# Shaping a minibinder around a proline loop and a helix face

Let's begin with a proline. Its rigid ring sat in a loop of our target, a bacterial protein of the glyoxalase/bleomycin resistance/extradiol dioxygenase family, close to two aspartates and a helix.

The target sequence: MATRVFINLPVKDLERSMAFFNGLGYSFNPQFTDDRAACMVVNEHIYVMMLVESYFKTFTRKEISNAHQATEVLLALDAASREEVQQTITKATELGGSIYAEPQDHGWMYQHSFADPDGHQWEIVYMDPTNIPNS

The starting minibinder, a helical chain of 91 residues: SKVAKKVVKEIKEAGEEIKKSKDEELKKRAEEKVKRAEELADFEFPERDQRLLLRIAKIVGSREVKGQSDEILLKRIENAVEILEYKKKLN

Modelled complex:
């Protein structure tokens, strides 16, 4: 059974992407970070590999999608509070990301989203622990 | 190496900014990492790591937002030192 996920995202400018996510409070695993790839640590089980496009292309025969024009995938990460969701979105826009939708508030769940500098879409979600379905 | 010294220079400058903080724990952590970075300044990193280290120097030195928090700046310092240490260990 898998214990870790590695999500690979193509990036046009690795320095820009590293500065953006480092500014949001993420760090990079030095073992898997080099000139062509950065391994962003979300936690001990969740990693986001940012690959320069020339390197990303070596793993697929398909074209790299234009995430600014079409939704490719939505990446959702939880947050500890509604305030953390709001703070994360505010900081993302200050760092060069963008907002593409209004926040969603369902009482038991609060979510807002940003697009990073390459257009990849991130959802930041707070779920009230007293109302989350049993895991 | 020149690249290592550049990274360390940016780390030292960021550490000086953190010295202005009221948070004594942040200041202590920054001072510790600056000292460690200075110990790595003269190490000769191989060519394959030099472009990464130049990017790290730019990241540590960047100020994208007004009033960028000392906590984020410290995290950048800590991650930069961790990268320097790991790449040294490989050589």
């Amino acid at each position: 059974m898998a214990t870790r996920v590695f999500i690979n995202l193509p990036v046009k400018d690795l320095e820009r992407s590293m500065a953006f996510f480092n500014g949001l409070g993420y760090s990079f695993n030095p073992q898997f970070t080099d000139d062509r790839a950065a391994c962003m640590v979300v936690n001990e089980h969740i990693y986001v590999m940012m690959l320069v496009e020339s390197y990303f292309k070596t793993f697929t025969r398909k074209e790299i999608s234009n995430a600014h024009q079409a939704t490719e995938v939505l990446l959702a990460l939880d947050a500890a509070s509604r305030e953390e969701v709001q703070q994360t979105i505010t900081k993302a826009t200050e760092l060069g990301g963008s907002i593409y939708a209004e926040p969603q508030d369902h009482g038991w769940m609060y979510q807002h989203s940003f697009a990073d500098p390459d257009g990849h879409q991130w959802e930041i979600v707070y779920m009230d622990p007293t109302n989350i379905p049993n895991s | 190496s020149k690249v290592a010294k550049k990274v360390v220079k940016e780390i030292k400058e960021a550490g000086e900014e953190i010295k202005k903080s009221k948070d004594e724990e942040l200041k202590k952590r920054a001072e510790e990492k600056v000292k460690r970075a200075e110990e790595l300044a003269d190490f000769e990193f191989p060519e394959r790591d030099q472009r990464l280290l130049l990017r790290i120097a730019k990241i540590v030195g960047s100020r994208e937002v007004k009033g960028q928090s000392d906590e984020i700046l410290l995290k950048r310092i800590e991650n930069a030192v961790e990268i320097l240490e790991y790449k040294k260990k490989l050589n």

All structures here were modeled, and the effects on binding are estimates that no experiment has checked. Each round mutated the best design so far and was compared with it. Mutations always refer to the binder.

## The loop at Thr33 and Asp34

Round 1 tried p.Leu52Phe/p.Asn79Ile. Leu52 had rested against target Thr33 and Asp34, while Asn79 touched Ser27 and hydrogen-bonded to the Phe28 backbone. Predicted affinity was much lower, and no reliable complex emerged. Isoleucine's side chain cannot make that hydrogen bond, and phenylalanine may have crowded the loop.

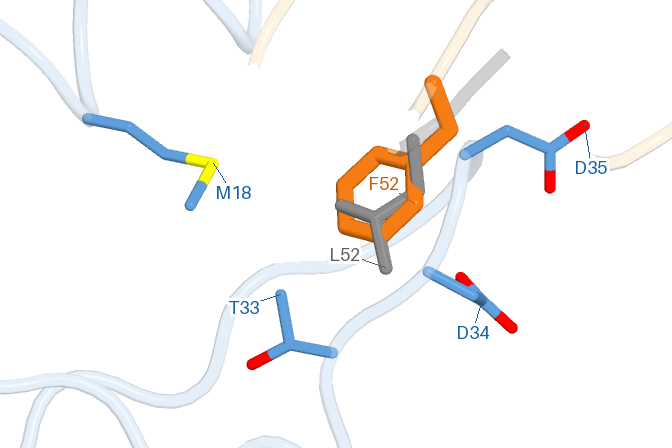
Binder p.Leu52Phe beside target Met18, Thr33, Asp34 and Asp35, with the old side chain gray, the new one orange and the target's residues blue. Here and below, any dashes link polar atoms that lie close in one sampled model; the text follows the consensus of the predictions, so the two can differ.

Round 2, p.Leu52Phe/p.Ile59Thr, combined the same loop mutation with a change to an isoleucine that covered target Met18, Ala19 and Asn22. Predicted binding was reduced, and the binder's placement was uncertain. Either the bulky ring or threonine's smaller, more polar surface could have been responsible.

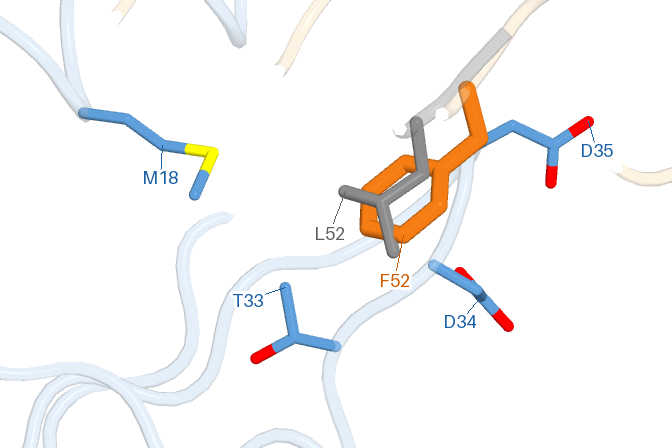
Binder p.Leu52Phe with target Met18, Thr33, Asp34 and Asp35.

## Around Glu15 and Asp35

In round 3 came p.Arg55Lys/p.Ser62Asp. Arg55 had lain against target Leu14 and Glu15 and held Asp35 by a salt bridge and a backbone hydrogen bond. Ser62 had no lasting contact. The pair was predicted to boost binding and was carried forward. Lys55 touched Glu15 and Asp35 without arginine's bonds, Asp62 stayed clear of the target, and binder Lys75 lost its hydrogen bond to target Gly25. These contacts did not explain the gain.

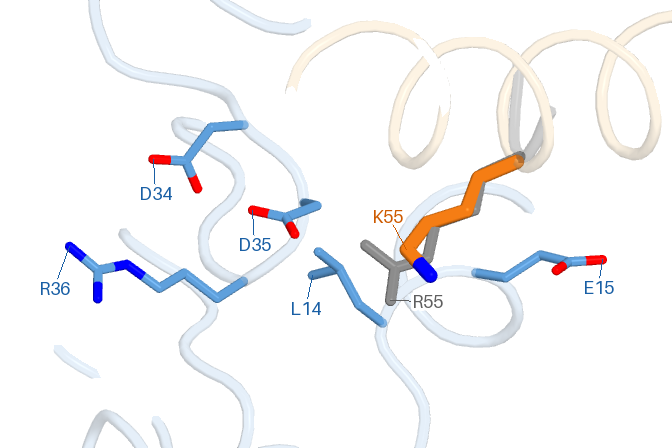
Binder p.Arg55Lys among target Leu14, Glu15, Asp34, Asp35 and Arg36.

Round 4, p.Leu52Phe/p.Tyr86Ser, changed the leucine on target Thr33 and Asp34 and the tyrosine on Pro30 and Gln31. Predicted binding fell sharply, with no dependable model of the complex. Aromatic rings pack well on proline, and serine probably left that surface bare. Phe52 was also suspect, having appeared in three setbacks, though never alone.

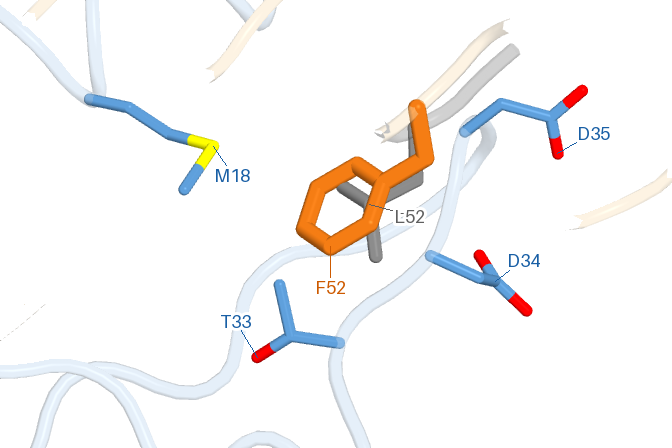
Binder p.Leu52Phe next to target Met18, Thr33, Asp34 and Asp35.

Next, round 5 introduced p.Arg48Gln/p.Lys55Asn. Arg48 had only brushed target Asp35, whereas Lys55 met both Glu15 and Asp35. This variant scored far below the best design so far, and its position on the target was unresolved. Removing two positive charges beside an acidic patch was a plausible cause.

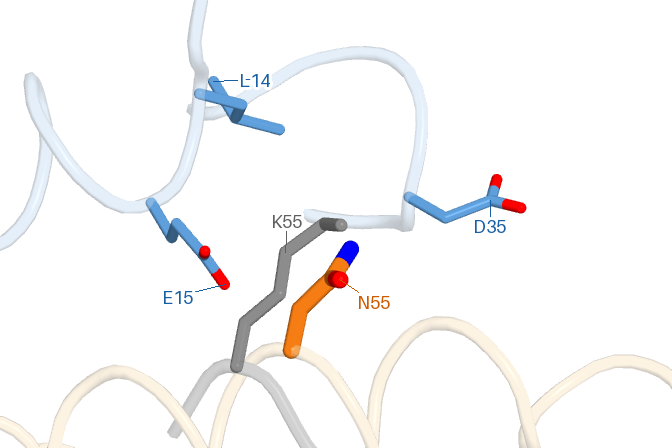
Binder p.Lys55Asn near target Leu14, Glu15 and Asp35.

Round 6 brought p.Lys58Ser/p.Ile83Val. Lys58 had formed a salt bridge with target Glu15, and Ile83 had leaned on Pro30. The mutations were predicted to impair binding severely, and no convincing arrangement was found. Serine cannot replace that charge pair, and valine may have fallen short of the proline.

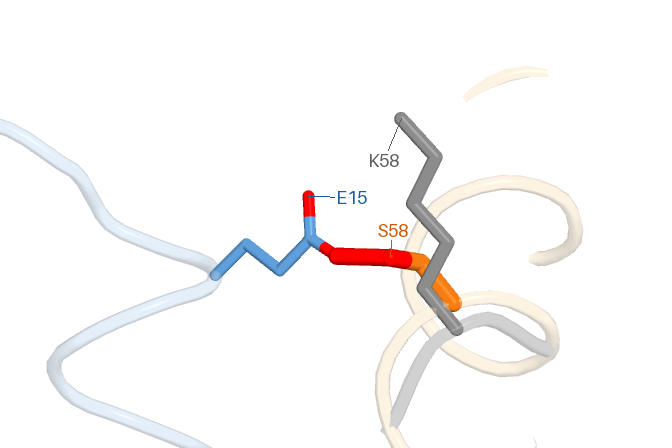
Binder p.Lys58Ser opposite target Glu15.

## Pro30 and the edges of the site

For round 7, the mutations were p.Gly67Glu/p.Glu82Ile. Gly67 had grazed target Glu94, and Glu82 had sat against Pro30. Predicted affinity was far lower, with no trustworthy placement. Glu67 might have been repelled by Glu94, or branched Ile82 might have fitted poorly beside the proline.

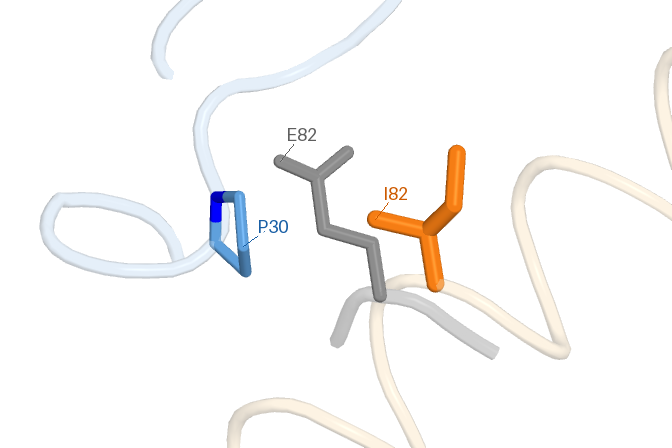
Binder p.Glu82Ile beside target Pro30.

Round 8 replaced two lysines through p.Lys75Gln/p.Lys87Leu. Lys75 had touched target Gly25, while Lys87 hydrogen-bonded to the backbone of Pro30 and Thr33. Predicted binding was greatly reduced, and the complex could not be modeled with confidence. Leucine has no side-chain donor for backbone carbonyls, a likely cost, although Gln75 may have contributed.

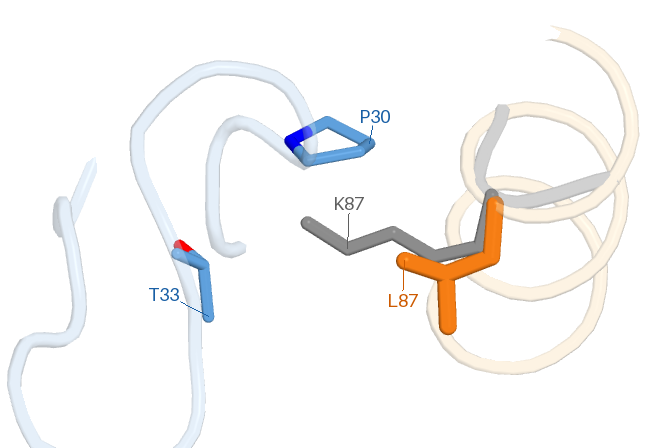
Binder p.Lys87Leu with target Pro30 and Thr33, the variant overlaid on the earlier design's pose.

## The helix face at Ala19 and Asn22

Round 9 shortened two side chains with p.Leu40Ala/p.Ile59Val. Leu40 had no steady partner on the target, and Ile59 by then touched Met18 and Ala19. Predicted affinity was higher, so both mutations stayed. Val59 met target Glu15 and Ala19, and Ala40 remained out of contact. Binder Lys55 gained a salt bridge to Glu15, and binder Arg48 gained one to Asp35, despite nearing the target's like-charged Arg36. Perhaps the smaller residues let the binder settle against the acidic patch.

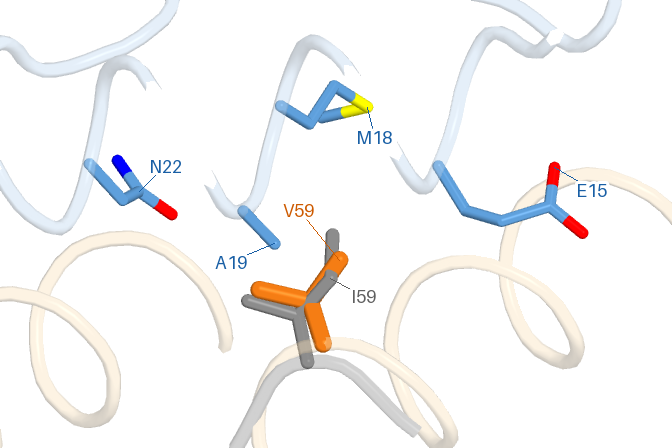
Binder p.Ile59Val against target Glu15, Met18, Ala19 and Asn22.

Round 10 tested p.Lys33Leu/p.Arg76Asn. Binder Lys33 made no regular contact, but Arg76 lay across target Ala19 and Asn22 and hydrogen-bonded to the Ala19 backbone. The pair was predicted to diminish binding greatly. Leu33 found no partner, Asn76 merely skimmed Asn22 and Gly23, and binder Arg48 lost its salt bridge. A short, polar side chain probably covered too little of this helix.

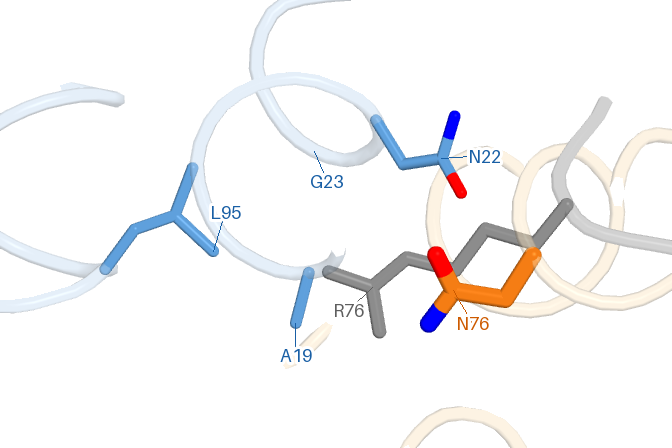
Binder p.Arg76Asn facing target Ala19, Asn22, Gly23 and Leu95.

Round 11, p.Asp49Asn/p.Arg76Ile, changed that same arginine on target Ala19 and Asn22, along with an aspartate that had no stable contact. Predicted binding was greatly improved, and this became the best design so far. Ile76 nestled against Asn22, while Asn49 stayed off the target. Binder Val59 now reached Met18 and Asn22, and binder Val65 reached Ala19, although binder Ile56 left Met18. Compact, nonpolar isoleucine may have let its neighbors close in, but removing the charge at 49 could also have helped.

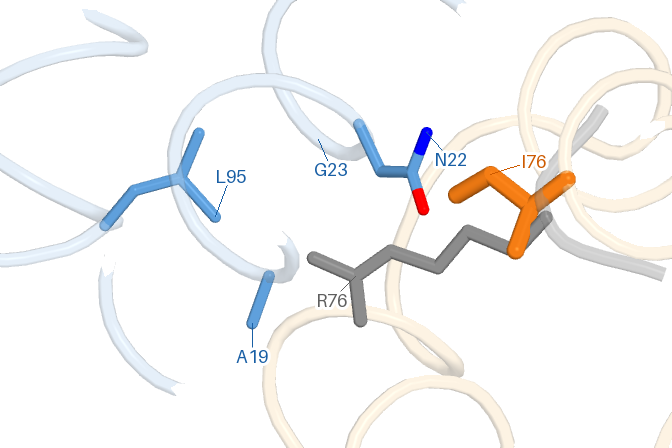
Binder p.Arg76Ile facing target Ala19, Asn22, Gly23 and Leu95.

With p.Val59Gly/p.Ile76Phe, round 12 altered the valine spanning target Glu15, Met18, Ala19 and Asn22 and the isoleucine on Asn22. The result scored well below its parent, a large predicted loss. Gly59 hardly reached Glu15, and binder Val65 lost Ala19. Phe76 did cover Ala19 and Asn22, and binder Asn79 gained a hydrogen bond to Asn22, but apparently neither made up for the missing valine. Glycine may also have loosened the binder's helix.

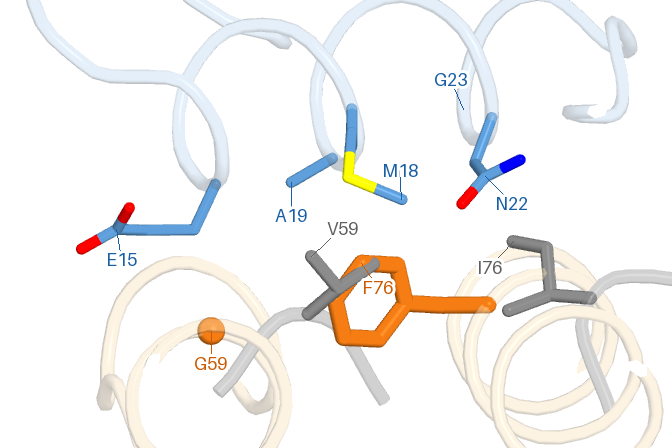
Binder p.Val59Gly/p.Ile76Phe with target Glu15, Met18, Ala19, Asn22 and Gly23.

Round 13 was p.Val59Leu/p.Gln68Ser. Val59 had that same broad footprint, and Gln68 lightly touched target Gly23, Lys91 and Leu95. Predicted affinity was lower. Leu59 kept only Met18 and Ala19, Ser68 had no steady contact, and binder Val65 again lost Ala19. The longer leucine may have held the surfaces apart, though Ser68 could have shared the cost.

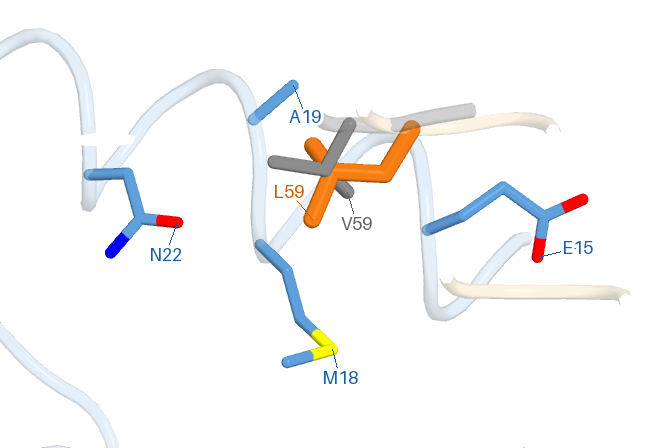
Binder p.Val59Leu against target Glu15, Met18, Ala19 and Asn22.

## Along the target from Glu15 to Asp35

In round 14, p.Ile72Thr/p.Tyr86Gly replaced the isoleucine over target Gly23 and the tyrosine over Pro30 and Gln31. Predicted binding was drastically reduced, with no well-defined complex. As in round 4, losing the ring probably uncovered the proline, and threonine offered Gly23 less nonpolar surface.

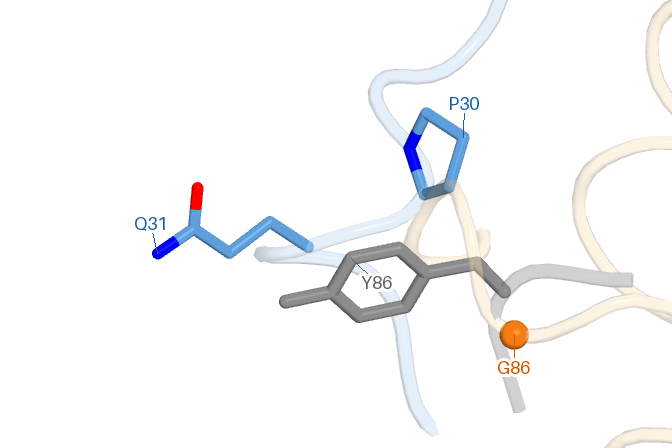
Binder p.Tyr86Gly with target Pro30 and Gln31, the variant superimposed on the earlier design's pose.

Round 15 paired p.Asn79Leu/p.Glu82Asp. Asn79 had fitted against target Ser27 and Phe28, hydrogen-bonding to the latter's backbone, while Glu82 now only grazed Pro30. The mutations were predicted to impair binding heavily, and the binding geometry was left in doubt. Leucine, like isoleucine in round 1, lacks the amide for that bond, making it the likelier cause.

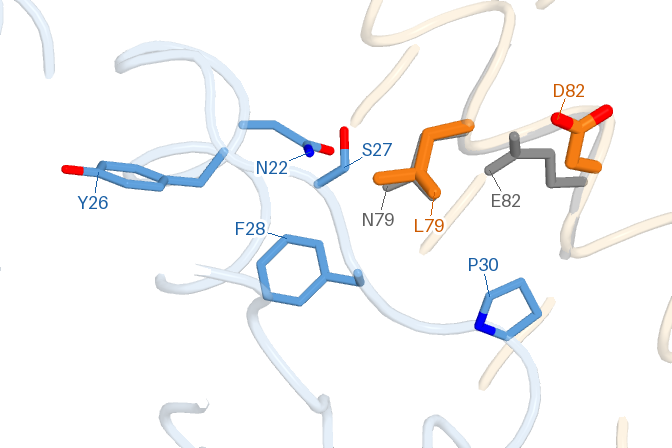
Binder p.Asn79Leu/p.Glu82Asp near target Asn22, Tyr26, Ser27, Phe28 and Pro30, the variant laid over the earlier design's pose.

Round 16 applied p.Leu52His/p.Val59Tyr. Leu52 had covered target Thr33, Asp34 and Asp35, and Val59 the helix face from Glu15 to Asn22. Predicted affinity was much lower, and no credible complex formed in the model. Either ring may have been too bulky for a spot that suited an aliphatic side chain.

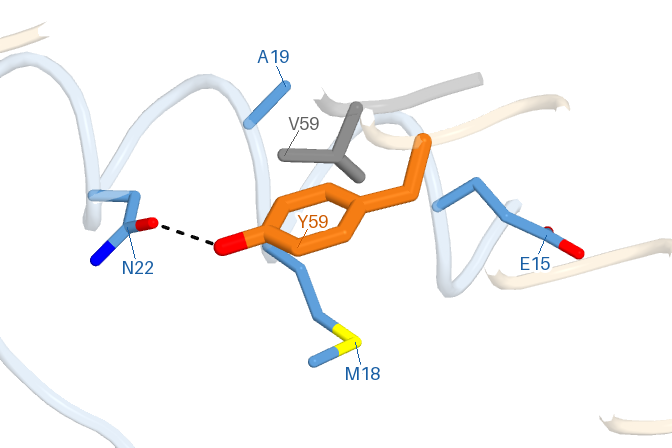
Binder p.Val59Tyr against target Glu15, Met18, Ala19 and Asn22.

## What this target wants from a binder

The best design overall came from round 11 and carried p.Leu40Ala/p.Asp49Asn/p.Arg55Lys/p.Ile59Val/p.Ser62Asp/p.Arg76Ile. Its predicted binding was far above that of the start, with a confidently modeled interface.

Its sequence: SKVAKKVVKEIKEAGEEIKKSKDEELKKRAEEKVKRAEEAADFEFPERNQRLLLKIAKVVGDREVKGQSDEILLKIIENAVEILEYKKKLN

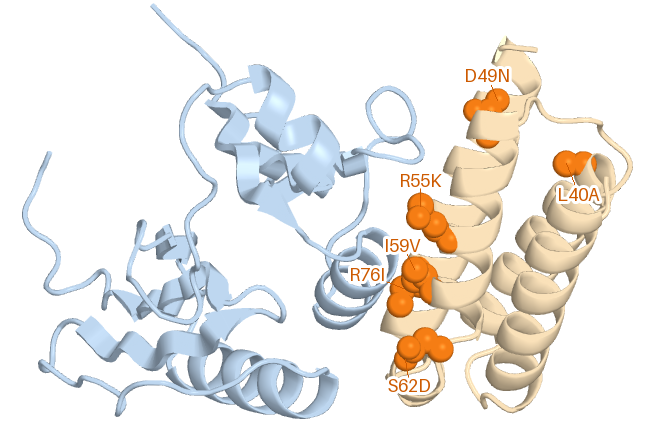
The whole final complex, with the target pale blue, the binder pale orange and the side chains that differ from the start as orange spheres.

Mutations always came in pairs, so each preference is an inference. On the target helix, the predictions favored compact, nonpolar side chains: binder Val59 and Ile76 around Ala19 and Asn22, supported by Val65 and Ile72. At the acidic patch, they favored positive charge, with binder Lys55 and Lys58 on target Glu15 and binder Arg51 on target Asp35.

Along the target loop, they favored binder Leu52 against Thr33 to Asp35, and binder Ile83 and an aromatic Tyr86 over Pro30. The loop's backbone was served by hydrogen-bonding side chains, with binder Lys75 reaching Gly25, Asn79 reaching Phe28, and Lys87 reaching Pro30 and Thr33.

The predictions argued against rings at binder position 52, glycine or bulky residues at 59, and a short polar residue at 76. They also disfavored removing the charges at 55 and 58, losing the ring at 86, and putting nonpolar side chains at 79 or 87, where the target's backbone offered hydrogen bonds.